Target, a polyprenyl synthetase family protein from a Hyphomicrobiales bacterium: MSGVVLSGATVAGQDFDAAKAEVRRAVEDFLAEVFIQQPDTEVVRAARYAVLGGGRRWRALVAVAAGRIFHHDALQLVLPAASGVELAHAASLVLDDLPSMDDASVRRGKPCTHRVFPAWAADMVPVFLVTLAYEISLDNPRVYAPARIKAALELSAAGLMMIRGQVHDMRQDRMAWQGKSSGWCSATG

Starting design, a 67-residue minibinder: GDDADEVMDGLIRLRLPDILEALRDLDDDDDDDDEDDDEELKRRVIEALREVPGGPEYVERFKRRFM

In silico complex, binder last:
């Protein structure tokens, strides 16, 4: 036994800061390896920029914490799913920032993806990241196939709900502009 | 394995996507952690867990592990 730390002696309340650091490191290492395995294309470079350029990984932290409700050593068991949730989150952020949506300039303290990469590549990033999230969730040999399918169905439901919310938000913006002019909506027709 | 299968089934039972939805407006892009942000995260997770069938037990397990 090391003279510094006893594994069974850690008080559960003191583990929060340690869990934050542990999960962040594990997710970022996992995702870095995922991106290394992808072909070197403009879309992959843009996606890597969007995903590995920051973020607190709170969604992955919550996924691991929830997994630990059922198993004390859940981190490695949930890591692919937790990383997939982070990919889906990053996809939603890139989508929201696009010129056709919010046309943002900055995300996570650095230029938005569409400000650094060609517009066509940035436009594909959300679809790429969601597709990749499904791949890593389904390609998990530690989890039996029915549970992987259920997880993928939950990811799909969350994605569809997010899309419905964005449709609602865009309709509110269009209705506000319709009060000023109908040209914007009718000119796209 | 059996342990991974049980954890993943458990995440489905506790409705993890609904818990994550409760976090949607928290800013996670800041690199500087703030103790108030951490407490808000914990509070939202606990509130979402209470809404799930079996919630009080899940809340107690979460607190023992993370608070």
């Amino acid at each position: 036994m090391s003279g510094v730390v006893l594994s069974g002696a850690t008080v559960a309340g003191q583990d929060f800061d340690a869990a934050k650091a542990e999960v962040r490191r594990a997710v970022e290492d996992f995702l870095a390896e995922v991106f290394i395995q992808q072909p070197d294309t403009e879309v992959v470079r843009a996606a890597r920029y969007a995903v590995l350029g920051g973020g607190r990984r709170w969604r992955a932290l919550v996924a691991v914490a929830a997994g630990r409700i059922f198993h004390h050593d859940a981190l490695q068991l949930v890591l692919p799913a937790a990383s997939g949730v982070e990919l889906a989150h990053a996809a939603s952020l890139v989508l929201d920032d696009l010129p056709s949506m919010d046309d943002a300039s900055v995300r996570r303290g650095k230029p938005c993806t569409h400000r650094v990469f060609p517009a066509w590549a940035a436009d594909m990033v959300p679809v790429f990241l969601v597709t990749l999230a499904y791949e890593i969730s389904l390609d998990n040999p530690r989890v039996y196939a029915p549970a992987r399918i259920k997880a993928a169905l939950e990811l799909s439901a969350a994605g569809l709900m997010m899309i419905r919310g964005q449709v609602h938000d865009m309709r509110q913006d269009r209705m506000a502009w319709q009060g000023k002019s109908s040209g914007w909506c009718s000119a796209t027709g | 394995g059996d342990d991974a299968d049980e954890v993943m089934d458990g995440l489905i039972r506790l409705r993890l996507p609904d818990i994550l939805e409760a976090l949607r407006d928290l800013d996670d892009d800041d690199d500087d952690d703030d103790e108030d942000d951490d407490e808000e995260l914990k509070r939202r997770v606990i509130e979402a867990l209470r809404e799930v069938p079996g919630g009080p037990e899940y809340v107690e397990r979460f607190k023992r592990r993370f608070m």

The site is largely helical. It combines a hydrophobic surface, including target F16, W58, V62, A66, F70, V78 and V85, with a basic patch around target R56, R59, R107 and R108. The binder has four helices and an aspartate-rich loop between the second and third. All structures and outcomes below are model predictions, untested by experiment. Mutations always refer to the binder, and each mutant is compared with the current lead, initially the starting design.

## Mutant 1

V7N, D38Y and R64M alter a valine lying against target G67 and H71, an aspartate paired with target K20, and an arginine without steady contact. The modelled interface deteriorates sharply. Binder N7 only grazes the target, while Y38 reaches target W58 but gives up the salt bridge. Either loss could contribute.

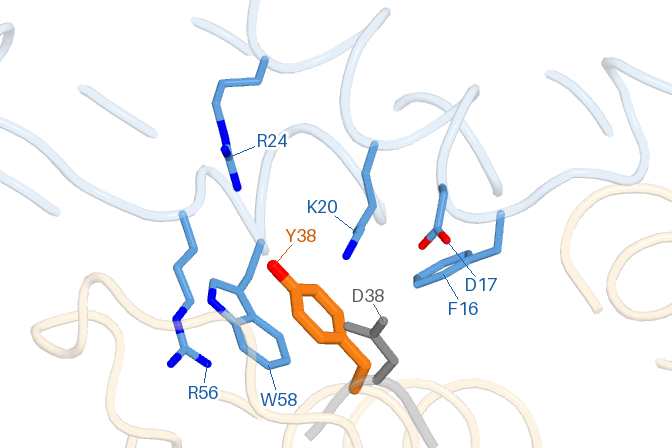
D38Y near target F16, K20 and W58, with the old side chain gray, the new one orange and target residues blue. In every panel, a dashed line is a polar contact in that particular model; the discussion ignores those that don't recur across predictions.

## Mutant 2

L11A, L16D, D28E and F66I change three hydrophobic residues around target A63, A65 and A66, plus an aspartate bonded to target R56, R59 and H89. The mutant is predicted to bind far worse, with no reliable placement. Shrinking leucine and putting a charge against a nonpolar surface are plausible causes.

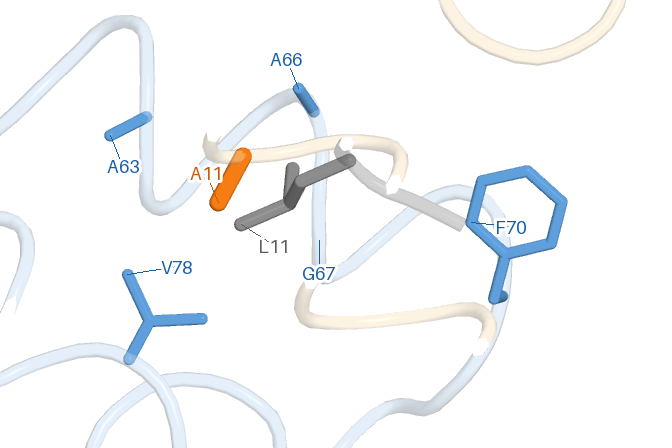
L11A with target A63, A66, G67, F70 and V78.

## Mutant 3

G1Q, G10W, L11F and D30W affect residues touching, respectively, target R142, F70 (lightly), A66 and R56. This combination falls far behind in the prediction and has no well-defined binding mode. Large rings at binder positions 10 and 11 may crowd the target helix, although neither is tested alone.

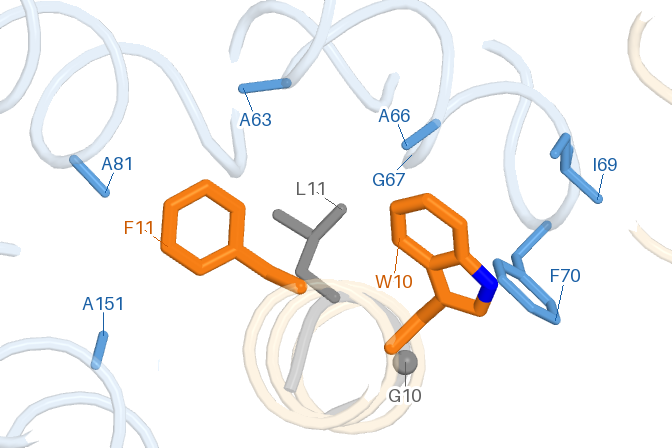
L11F and G10W beside target A66, G67 and F70.

## Mutant 4

D2S changes a residue with no steady contact, and M8F replaces a methionine resting on target V143. The modelled interface improves, and this becomes the current lead. Binder F8 keeps V143 and adds target L77 and V78, while S2 stays clear. The ring probably fills this hydrophobic recess more fully.

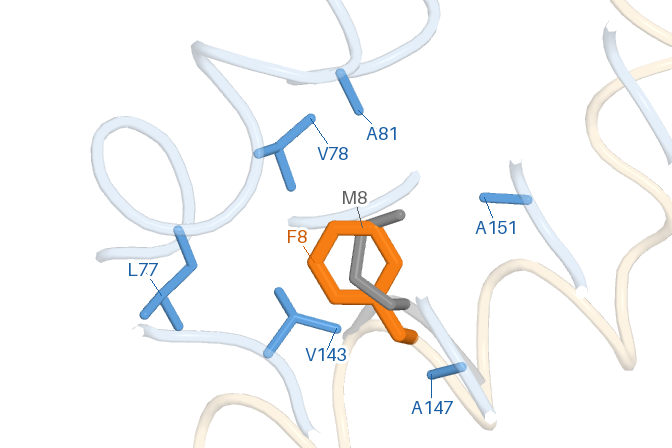
M8F among target L77, V78 and V143.

## Mutant 5

D5E, L20F and M67I alter residues lying against target Y144, against R59, V62 and V85, and loosely near A12, respectively. Predicted binding is about unchanged, so the lead stays. Binder E5 hydrogen-bonds to target Y144, and F20 meets the same partners as leucine, suggesting that the ring fits but adds little.

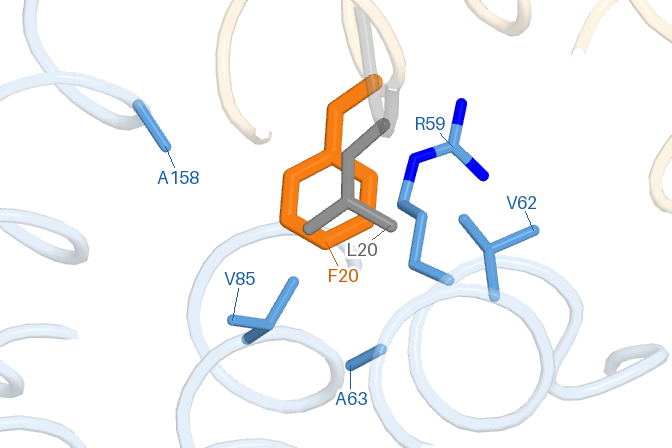
L20F with target R59, V62 and V85.

## Mutant 6

E6A and L26I change residues touching target F70 and W58. D28Q and D29N neutralize aspartates that engage the target's R56 backbone and R108. The mutant is expected to be a much weaker binder. Both amides make only glancing contact, and although binder D27 picks up salt bridges, it does not rescue the design. The basic patch appears to favor carboxylates at 28 and 29.

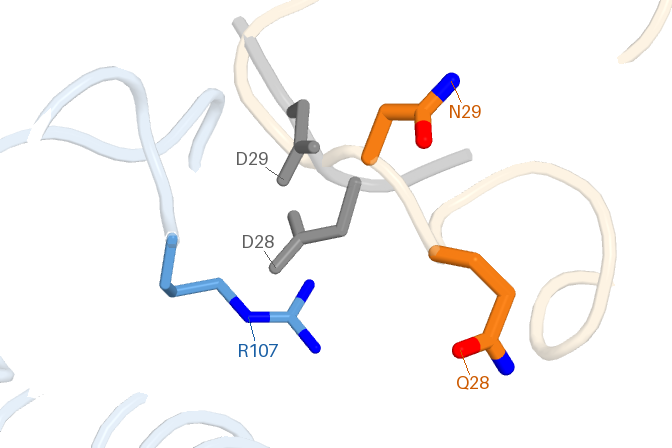
D28Q and D29N near target R107, with the old binder laid onto the new pose.

## Mutant 7

V7E, L20V, L23F and D30E replace a valine against target H71 and A74, two leucines on target V62, and an aspartate beside target R56. The mutant underperforms badly in silico, and its position on the target is uncertain. Reshaping both helix 2 leucines may spoil their fit, but the individual effects cannot be separated.

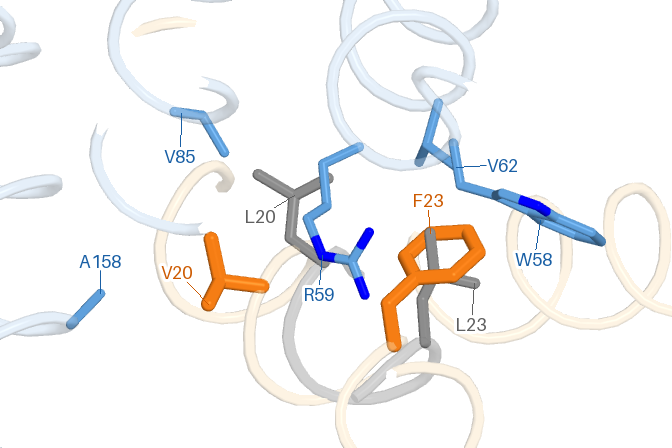
L23F and L20V near target R59, V62 and V85.

## Mutant 8

I12P and F66L change an isoleucine against target K150 and a phenylalanine against target A19, A65 and R68. The pair is predicted to bind worse. Binder L66 still finds hydrophobic partners, but P12 scarcely reaches the target and V7 loses its contacts. Proline, which lacks a backbone NH, may distort helix 1.

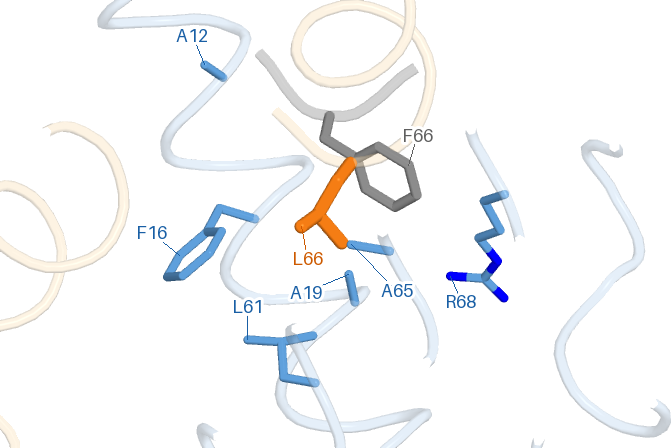
F66L among target F16, A19, L61 and A65.

## Mutant 9

G10P, L14E, D27G and L41T affect residues lightly touching target F70 (position 10) and R56 and W58 (27), and leucines covering target A66 and F70 (14) and F16, W58 and V62 (41). The modelled interface deteriorates severely, leaving no dependable pose. A mid-helix proline and polar groups on hydrophobic surfaces are all likely liabilities.

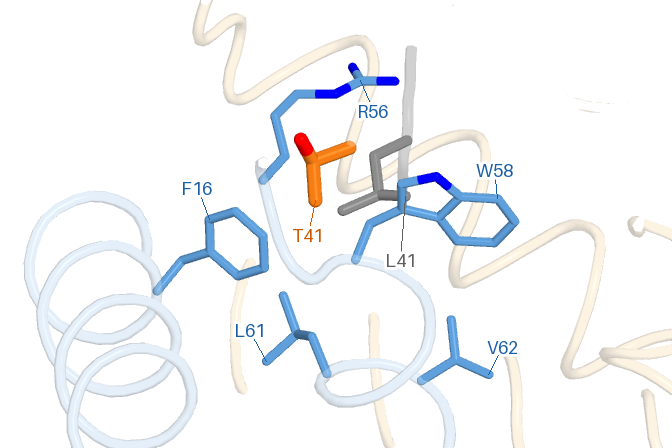
L41T with target F16, W58 and V62.

## Mutant 10

I12R, L41F and F66Y change residues in contact with target K150, with F16, W58 and V62, and with A19, A65 and R68, respectively. The mutant comes out ahead in the prediction and becomes the current lead. Binder R12 lies against target E154, F41 adds target L61, and Y66 reaches target D15 and F16. Broader coverage may explain the gain, but no mutation can be credited alone.

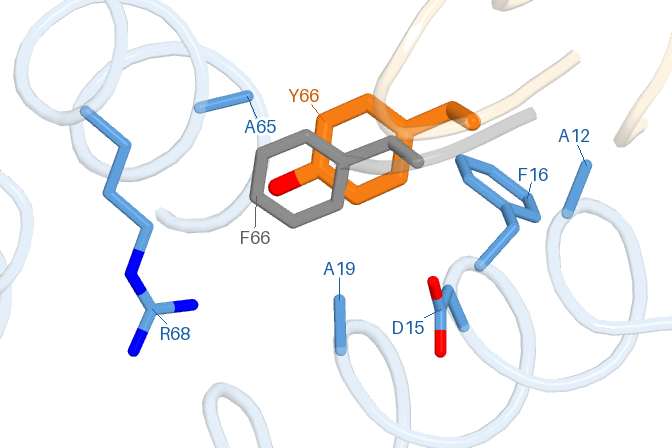
F66Y near target D15, F16, A19 and A65.

## Mutant 11

D27P changes a residue whose backbone bonds to target W58, and Y66F removes the hydroxyl from the ring beside target D15 and F16. The prediction is essentially level, and the lead is retained. Binder P27 preserves the backbone bond and F66 stays on the hydrophobic patch, so the hydroxyl seems dispensable.

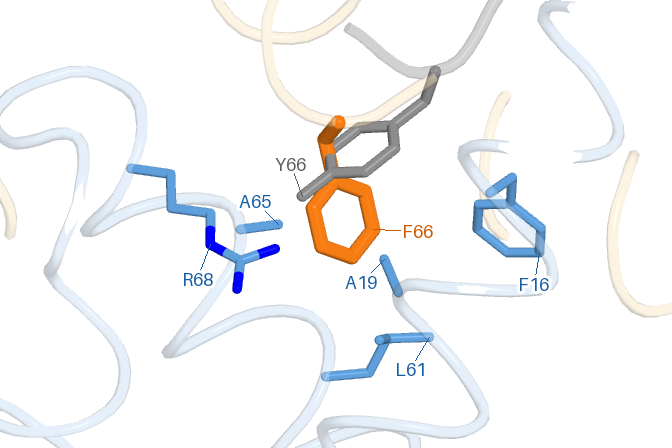
Y66F near target F16, A19 and A65, with the old binder laid onto the new pose.

## Mutant 12

L14F enlarges a leucine on target A66 and F70, and D33A removes a carboxylate paired with target K20 and R56. A much weaker binder is expected. Binder F14 adds target I69, but A33 forms no salt bridges, and hydrogen bonds to target Y144, R59 and H89 disappear. Lost charge pairing or a shift forced by the ring could be responsible.

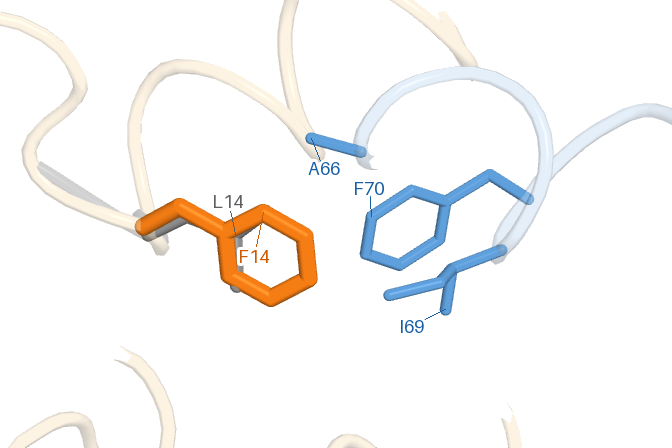
L14F against target A66, I69 and F70.

## Mutant 13

G1S, D5E, E6V and F41L alter two residues near target Y144, a glutamate on target F70, and the ring spanning target F16, W58, L61 and V62. The mutant performs about equally in silico and is not carried forward. Binder E5 keeps the aspartate's bonds to target Y144 and K150, and L41 gives up only L61. A ring at 41 therefore appears optional in this combination.

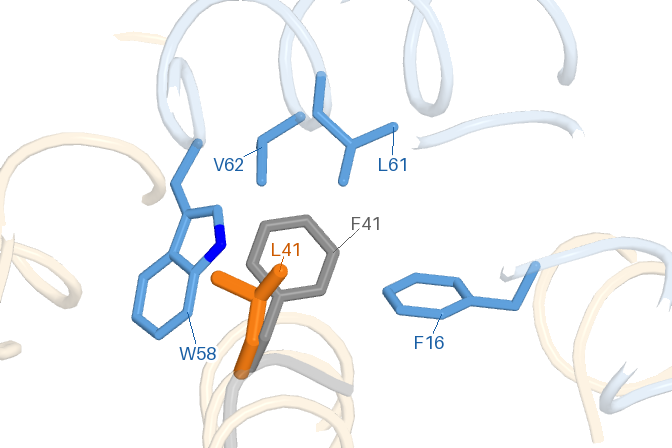
F41L with target F16, W58, L61 and V62.

## Mutant 14

L16F, I19L, L26V and K42R replace residues touching, respectively, target A63, V62 (lightly), W58 and F16. The mutant is predicted to bind better and becomes the current lead. Binder F16 now spans target V62, A63 and V85, and L19 settles against V62, while V26 and R42 keep their partners. Fuller packing by helix 2 is the likeliest explanation.

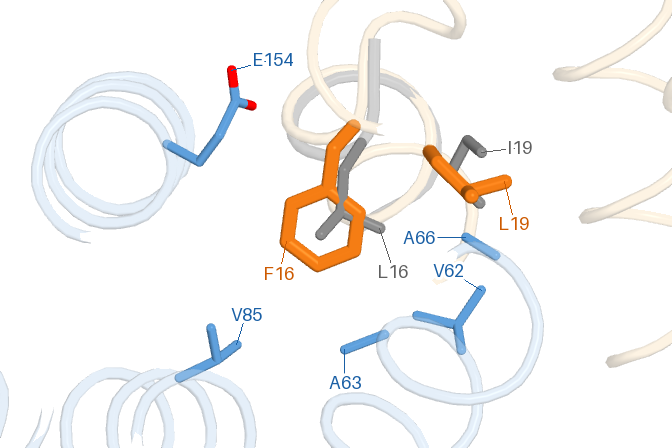
L16F and I19L around target V62, A63 and V85.

## Mutant 15

L20Y and M67F change a leucine among target R59, V85 and A158 and a terminal methionine brushing target A12. The mutant comes out far behind in the prediction. Binder Y20 adds target M162 and F67 has no steady partner, so the contacts do not explain the drop. Since phenylalanine at 20 is tolerated in mutant 5, a buried hydroxyl is one possibility, though the neighboring residues now differ.

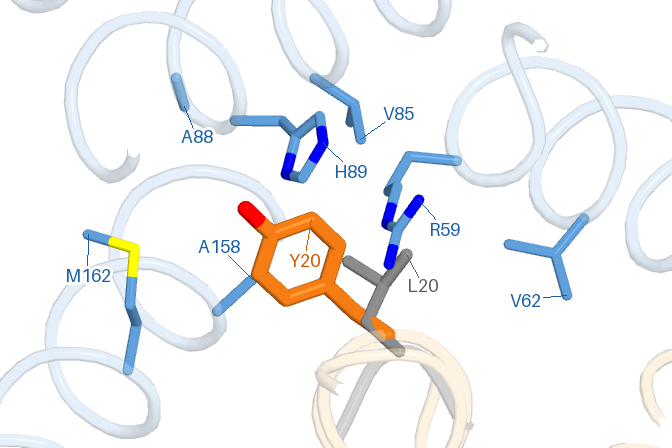
L20Y with target R59, V85, A158 and M162.

## Mutant 16

D5Y, D32Y and Y66A replace an aspartate bonded to target Y144 and K150, another only skimming target R56, and the ring on target F16, A19 and A65. The design underperforms in silico. Binder Y5 trades polar bonds for nonpolar contact, Y32 remains peripheral, and A66 retains only target A65. The losses at 5 and 66 may both matter.

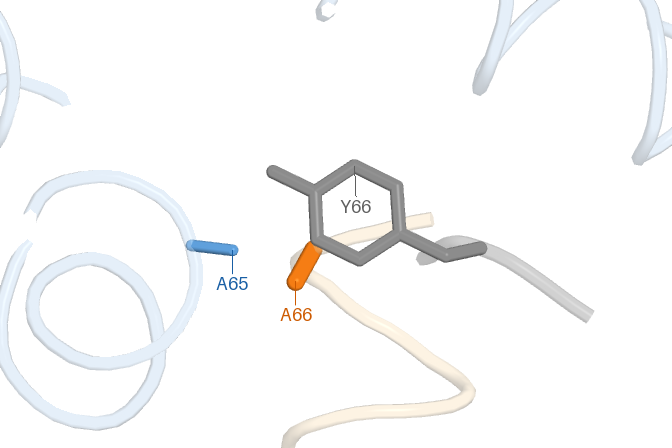
Y66A beside target A65, with the old binder laid onto the new pose.

## Mutant 17

D37E lengthens an aspartate paired with target R56, and F41W enlarges the ring among target F16, W58, L61 and V62. Predicted binding barely moves, and the lead stands. Binder E37 keeps the salt bridge, and W41 adds a hydrogen bond to the target's W58 backbone. The site seems to have room for tryptophan without rewarding it.

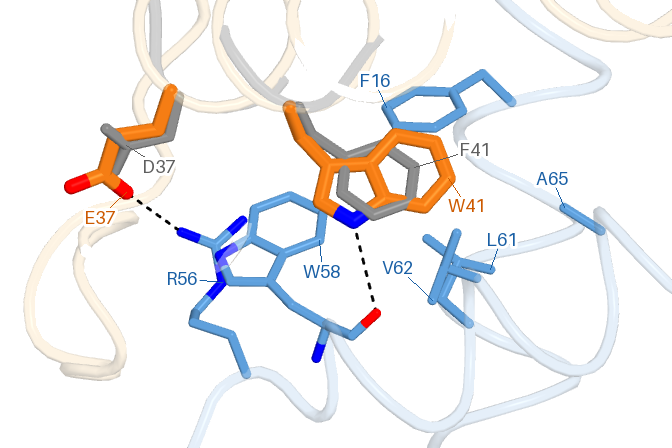
F41W and D37E near target F16, R56, W58 and V62.

## Final design and site preferences

The best design overall is mutant 14: GSDADEVFDGLRRLRFPDLLEALRDVDDDDDDDDEDDDEEFRRRVIEALREVPGGPEYVERFKRRYM

It carries D2S, M8F, I12R, L16F, I19L, L26V, L41F, K42R and F66Y. Its interface is modelled with confidence, and it is predicted to bind far better than the starting design.

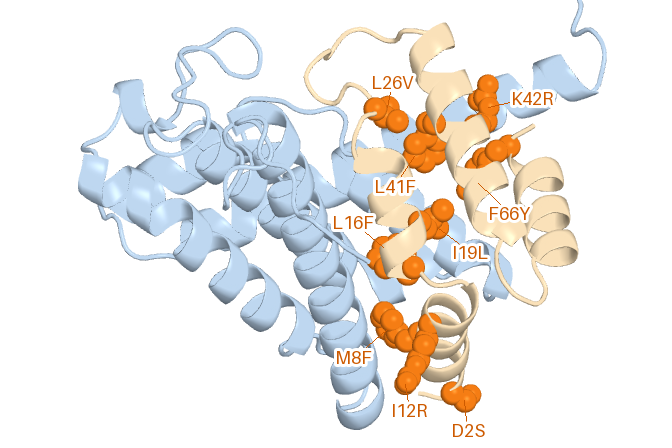
The final complex, with the target pale blue, the binder pale orange and side chains that differ from the start as orange spheres.

Because the mutations come in groups, preferences at single positions are inferences. The predictions favor a continuous hydrophobic face on the binder: phenylalanine at 8 beside target V78, leucines at 11 and 14 over target A66, and F16 with leucines at 19, 20 and 23 around target V62 and V85. Position 41 accepts leucine, phenylalanine or tryptophan against target W58, and position 66 appears to suit either phenylalanine or tyrosine against target F16 and A65.

The predictions also favor acidic partners for the target's basic residues. Binder D28 and D29 meet target R59, R107 and R108, D33 and D38 meet K20, and either aspartate or glutamate serves at 37 for R56 and at 5 for K150. Changes to avoid, judging from the mutants that fare worse, are neutralizing the paired loop aspartates, placing small or polar side chains in the hydrophobic face, and introducing proline into helix 1. Extra bulk is also suspect at binder positions 10, 11, 14 and 23, as is tyrosine at 20.